The target is a large polyvalent protein associated domain-containing protein from Oscillospiraceae, possibly a single domain of it.

Target sequence: MILTINEDAYRFKTLSEFKSSMSRGGDVEFKWKGTDYTLSSIWPNEKMKFSIGPCTRVEKDCTVYDTVDELLEYKVGGDRLRDIITQAEIIDRTL

Starting nanobody, numbered sequentially along the chain: QVQLVESGGGLVQAGGSLRLSCAASGAVRSLSVVTWFRQAPGKEREFVAAVYLRSGITTYLPSVKGRFTISRDNAKNTVYLQMSSLKPEDTAVYYCGGQKGGLKPIEENVDYWGQGTQVTVSS

All structures and outcomes below are computational predictions, with no experimental check.

## Variant 1: Y52W

Y52W, in CDR2, was predicted to weaken binding relative to the starting design. The tyrosine had rested against target I42 and hydrogen-bonded to the backbone of target W43. Tryptophan contacted both residues but bonded to the target's S41 backbone instead, while binder T59 gained a hydrogen bond to the target's P44 backbone. Tyrosine's size and hydroxyl placement may fit this site better. The starting design remained the incumbent.

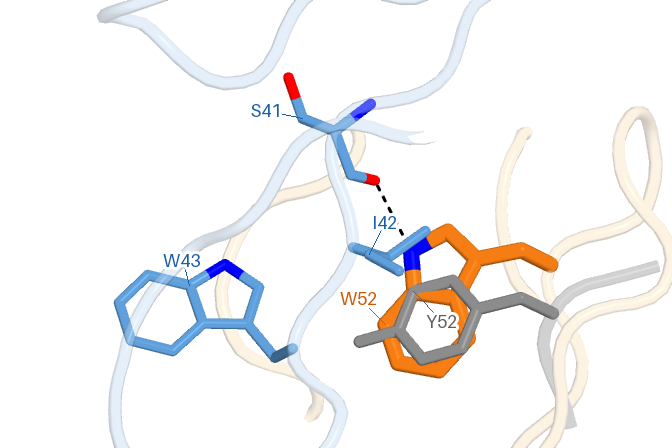
Y52W beside target S41, I42 and W43, with the old side chain in gray, the new one in orange and target residues in blue. Each close-up shows one of several predicted models, with close polar atoms joined by dashes; the text follows the consensus of the predictions, so the two can differ.

## Variant 2: G101L

G101L, in CDR3, was predicted to improve binding. Glycine had only grazed target G25, whereas leucine settled against it. Binder R54 also gained a salt bridge to target E29, although binder G102 lost its backbone hydrogen bond to target W43. A target glycine leaves backbone exposed, and covering it with a nonpolar side chain plausibly helped. This variant became the incumbent.

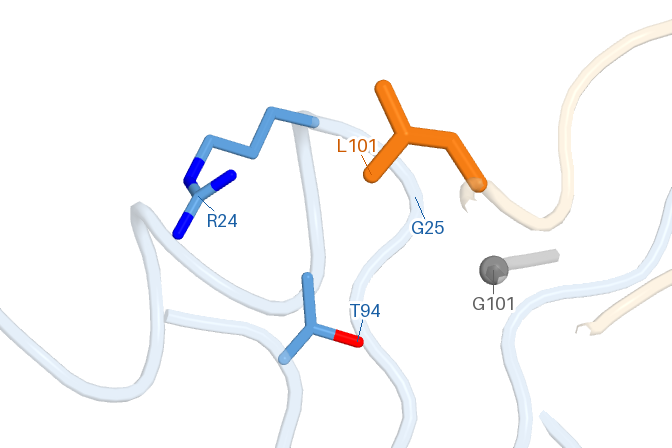
G101L with target R24, G25 and T94.

## Variant 3: Y52F/L103D

The Y52F/L103D variant was expected to be a much weaker binder, and it could not be placed reliably on the target. Phenylalanine lacks the hydroxyl with which binder Y52 had bonded to the target's W43 backbone. In CDR3, aspartate put a charge where leucine had lightly brushed target R24, G25, W43 and M48. Either change could have been responsible, and neither was kept.

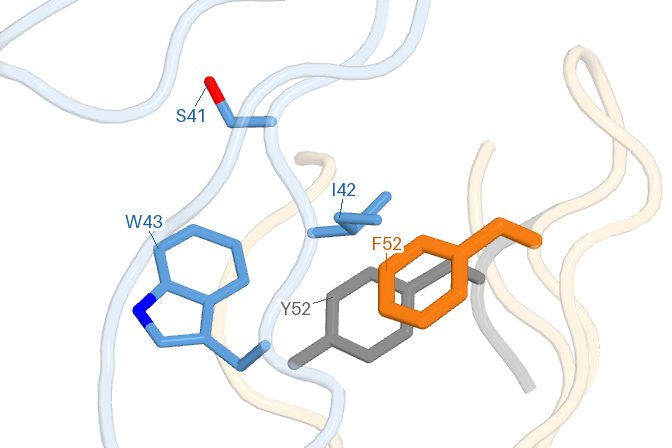
Y52F with target S41, I42 and W43.

## Variant 4: R54E

Reversing a CDR2 charge with R54E was predicted to diminish binding sharply. The arginine had lain against target D27 and formed salt bridges with it and target E29. With glutamate, no dependable binding geometry emerged. Repulsion from these acidic residues is a likely reason, together with the loss of arginine's long side chain. The incumbent kept R54.

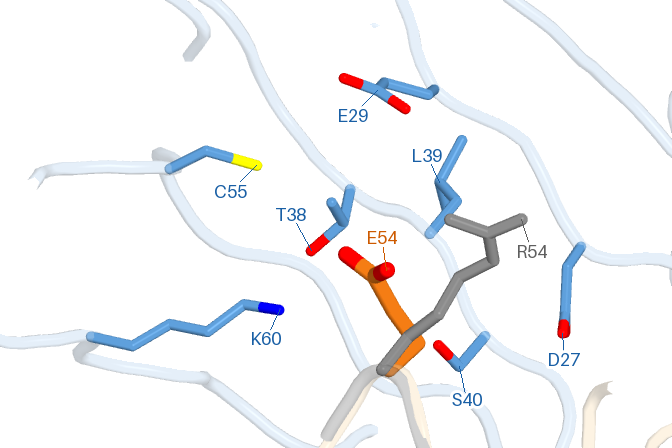
R54E laid onto the earlier design's pose, near target D27, E29, T38 and S40.

## Variant 5: G56M

G56M, also in CDR2, was predicted to strengthen binding. Glycine had made no consistent target contact, while methionine reached target R57. Its flexible, nonpolar chain can lie along the hydrocarbon part of an arginine, which may have outweighed the apparent costs: binder R54 lost its salt bridge to target E29, and framework R72 came close to the similarly charged target R57. The incumbent now carried G56M/G101L.

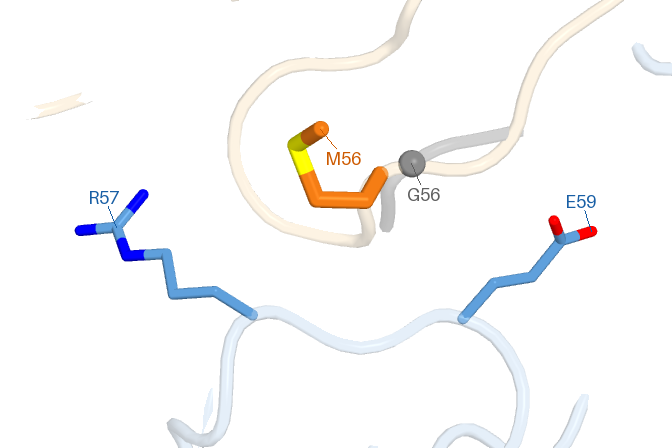
G56M with target R57 and E59.

## Variant 6: L53I/S55Y

L53I/S55Y, a pair of CDR2 mutations, was predicted to be strongly deleterious and left the binder's position uncertain. Binder L53 had been in marginal contact with target R57, and binder S55 with target S40, I42, S51, V58, E59 and C62. Tyrosine may have been too large for such enclosed surroundings, or isoleucine's branching may have disturbed the loop. The pair was discarded.

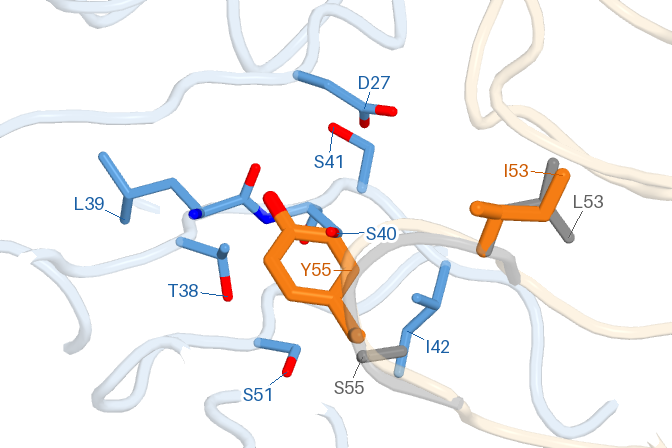
L53I/S55Y laid onto the earlier design's pose, near target T38, S40, I42 and S51.

## Variant 7: R54N

R54N was predicted to impair binding severely, and no reliable complex was obtained. In the incumbent, arginine lay across target D27 and T38 and formed a salt bridge with D27. Asparagine is neutral, so the repulsion suggested for glutamate could not explain this result. Both replacements are shorter and polar, and may have been unable to cover the same surface. The incumbent stood.

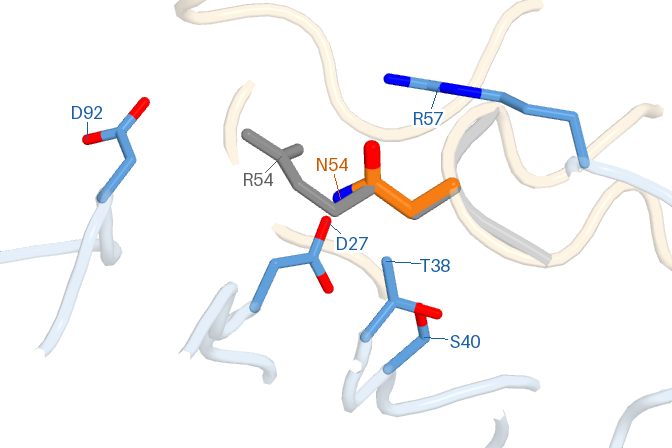
R54N laid onto the earlier design's pose, near target D27, T38 and S40.

## Variant 8: R29M

In CDR1, R29M was predicted to weaken binding greatly. Arginine had formed salt bridges with target E29 and D92, whereas methionine kept only a faint contact with D92. A new contact between binder M56 and target E59 did not compensate. Because methionine retains much of arginine's length, the missing positive charge was the likely cause. R29 was retained.

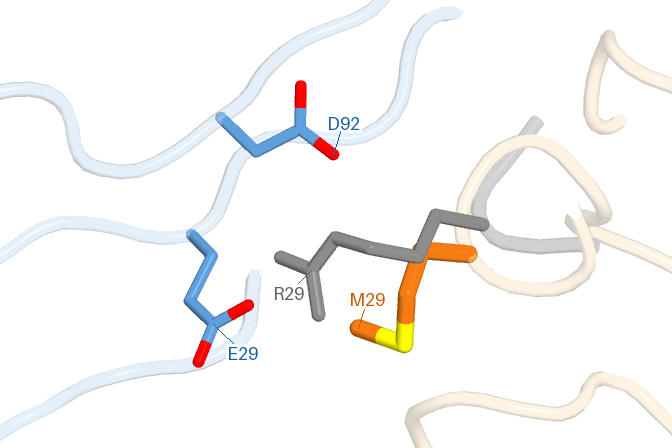
R29M with target E29 and D92.

## Variant 9: L103D

On its own, L103D was expected to give a far weaker binder. Leucine's light contacts with target R24, G25, W43 and M48 dwindled to a light contact with W43, although framework N74 gained a hydrogen bond to the target's R57 backbone. Such slight contacts hardly explain the size of the effect; a charge beside nonpolar residues, or a change in CDR3 shape, may have been costly. L103D could therefore have accounted for the Y52F/L103D result, leaving the effect of Y52F unknown. It was not adopted.

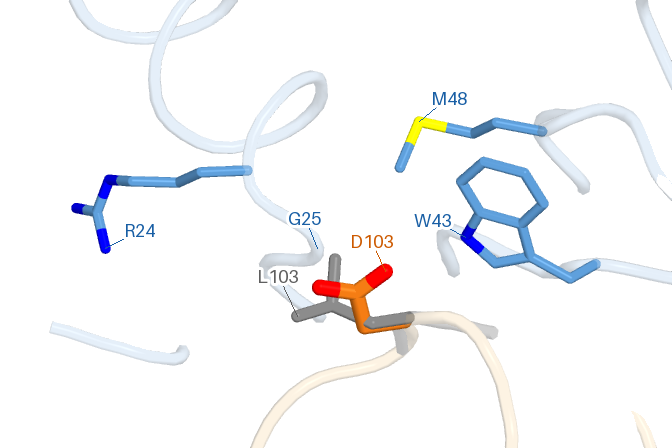
L103D with target R24, G25, W43 and M48.

## Variant 10: Y52N

Y52N was predicted to be highly deleterious, with no trustworthy placement on the target. Tyrosine had nestled against target I42 and W43 while bonding to the W43 backbone. Asparagine can form hydrogen bonds but has neither the ring nor the reach. Together with the milder penalty for tryptophan, this suggested that the site needs an aromatic ring of suitable size. The incumbent kept Y52.

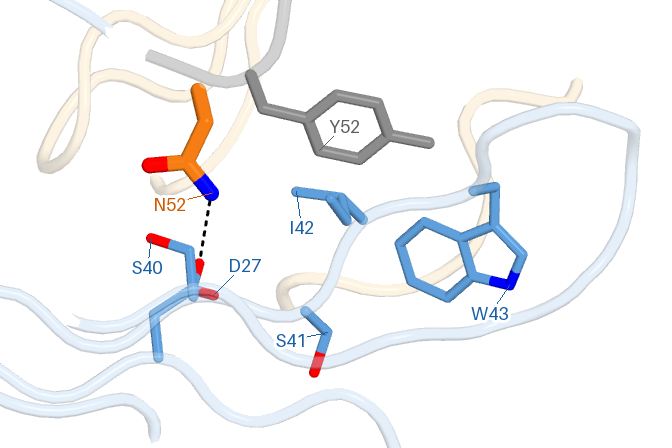
Y52N with target S41, I42 and W43.

## Variant 11: S55Y

S55Y alone was predicted to diminish binding drastically, again leaving the complex poorly defined. Serine had sat at the edge of contact with target S40, I42, S51, V58, E59 and C62. Having neighbors all around probably meant there was little room for a ring. This mutation was enough to account for the L53I/S55Y result, so L53I could not be judged. Serine stayed.

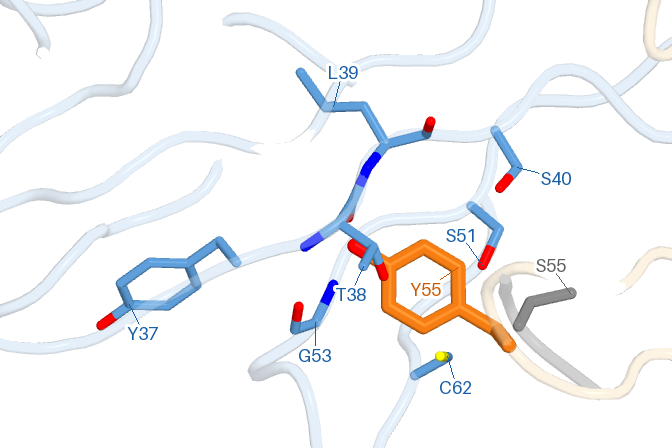
S55Y laid onto the earlier design's pose, near target T38, S40, S51 and C62.

## Variant 12: K104H

K104H, in CDR3, was predicted to be roughly neutral. Lysine had leaned against target W43 and formed a salt bridge with target E46. Histidine preserved the W43 contact without the salt bridge. The charge pair may contribute little, or the histidine ring may have made up for it against the tryptophan. With no clear gain, the incumbent kept K104.

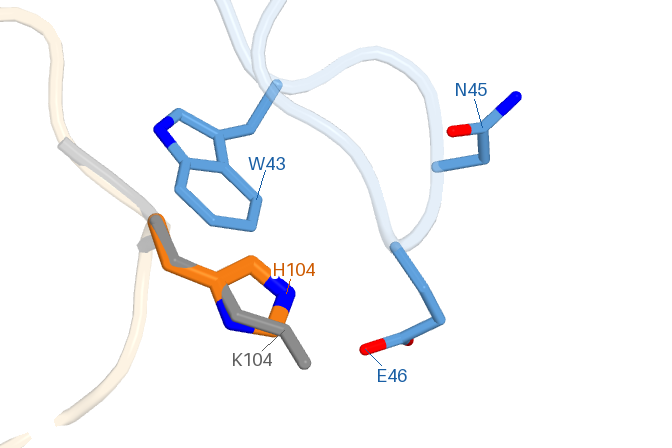
K104H with target W43, N45 and E46.

## Variant 13: S32K

The CDR1 mutation S32K was predicted to impair binding substantially. Serine's hydrogen bond to target D27 gave way to close contact and a salt bridge, and binder R54 regained its salt bridge to target E29. However, binder R29 lost its own bridge to E29, and binder Y52 lost contact with target W43. The longer side chain apparently unsettled other interactions despite its complementary charge. It was not carried forward.

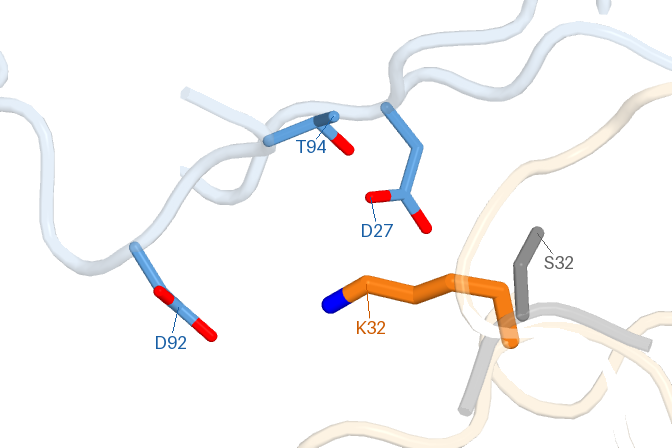
S32K with target D27, D92 and T94.

## Variant 14: R54L/P105I

R54L/P105I was predicted to boost binding. At binder position 54, leucine gave up the salt bridge to target D27 but lay against target D27, E29 and T38. In CDR3, isoleucine only skimmed target W43, as proline had. The contacts suggested that covering this patch mattered more than pairing with its charge, though P105I might have helped through loop shape, and the credit could not be divided. Both mutations joined G56M/G101L in the incumbent.

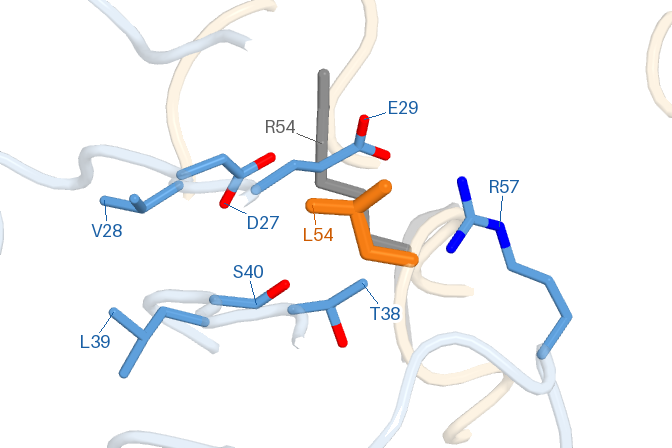
R54L with target D27, E29, T38 and S40.

## Variant 15: L54N

L54N was predicted to weaken binding markedly. The binder shifted on the target, and asparagine left leucine's site on target D27, E29 and T38 for glancing contacts with target R24, G25 and W43. Binder R29 also lost its salt bridge to target E29. As asparagine is fairly close to leucine in size, the result pointed to a need for nonpolar surface, which arginine's stem may have supplied earlier. The incumbent was unchanged.

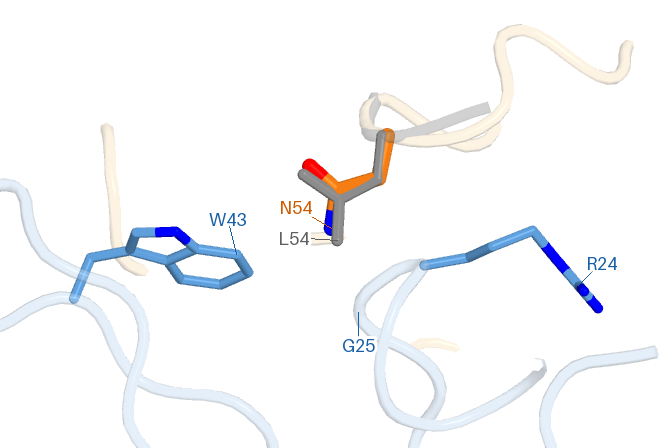
L54N with the old binder laid onto the new pose, near target R24, G25 and W43.

## Variant 16: S32K/L54R

S32K/L54R was expected to be a much weaker binder. Lysine replaced serine's hydrogen bond to target D27 with a salt bridge and also bonded to the side chain and backbone of target S41. The restored arginine contacted target W43 instead of D27, E29 and T38. Binder R29 lost its salt bridges to target E29 and D92, and binder S55 lost its backbone hydrogen bond to target E59. The disruption resembled that with S32K alone, but L54R may have contributed. Neither was kept.

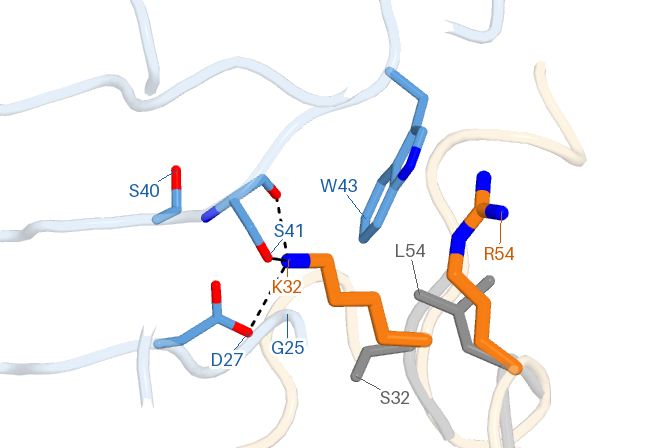
S32K/L54R with the old binder laid onto the new pose, near target D27, S41 and W43.

## Variant 17: L54I/L103F

L54I/L103F was predicted to be severely deleterious and yielded no reliable arrangement on the target. Isoleucine branches closer to the backbone and may not have reproduced leucine's fit over target D27, E29 and T38. Phenylalanine added bulk where binder L103 had lightly met target R24, G25, W43 and M48. Their effects could not be separated, and the incumbent kept both leucines.

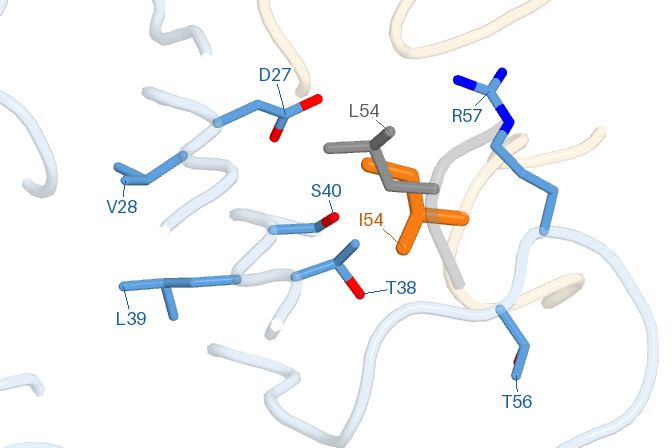
L54I with target D27, T38 and S40.

## What the predictions favor

The best design carried R54L/G56M/G101L/P105I. Its interface was modelled with confidence, and it was expected to be a much stronger binder than the starting nanobody.

Final sequence: QVQLVESGGGLVQAGGSLRLSCAASGAVRSLSVVTWFRQAPGKEREFVAAVYLLSMITTYLPSVKGRFTISRDNAKNTVYLQMSSLKPEDTAVYYCGGQKLGLKIIEENVDYWGQGTQVTVSS

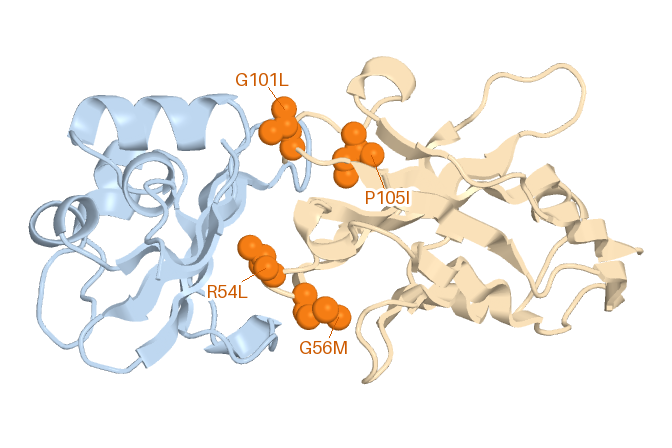
The final complex, with the target in pale blue, the binder in pale orange and side chains that differ from the start as orange spheres.

The predictions favor a positive charge at binder position 29, facing target E29 and D92, and tyrosine at 52, fitting against target I42 and W43 and bonding to the W43 backbone. They favor small serines at binder positions 32 and 55, which bond to target D27 and the target's E59 backbone, respectively.

Nonpolar side chains on the binder are favored at 54 (leucine, over target D27, E29 and T38), 56 (methionine, against target R57) and 101 (leucine, over target G25). Binder L103 is best retained despite its light contacts. Binder position 104 accepts lysine or histidine beside target W43, while the separate value of I105 is unknown.

The predictions argue against removing the charge at binder position 29, replacing Y52 with tryptophan or asparagine, placing short polar or acidic residues at 54, adding bulk at 32 or 55, and introducing aspartate at 103. Even near the target's acidic residues, they favor a close fit over a new salt bridge that disturbs neighboring contacts.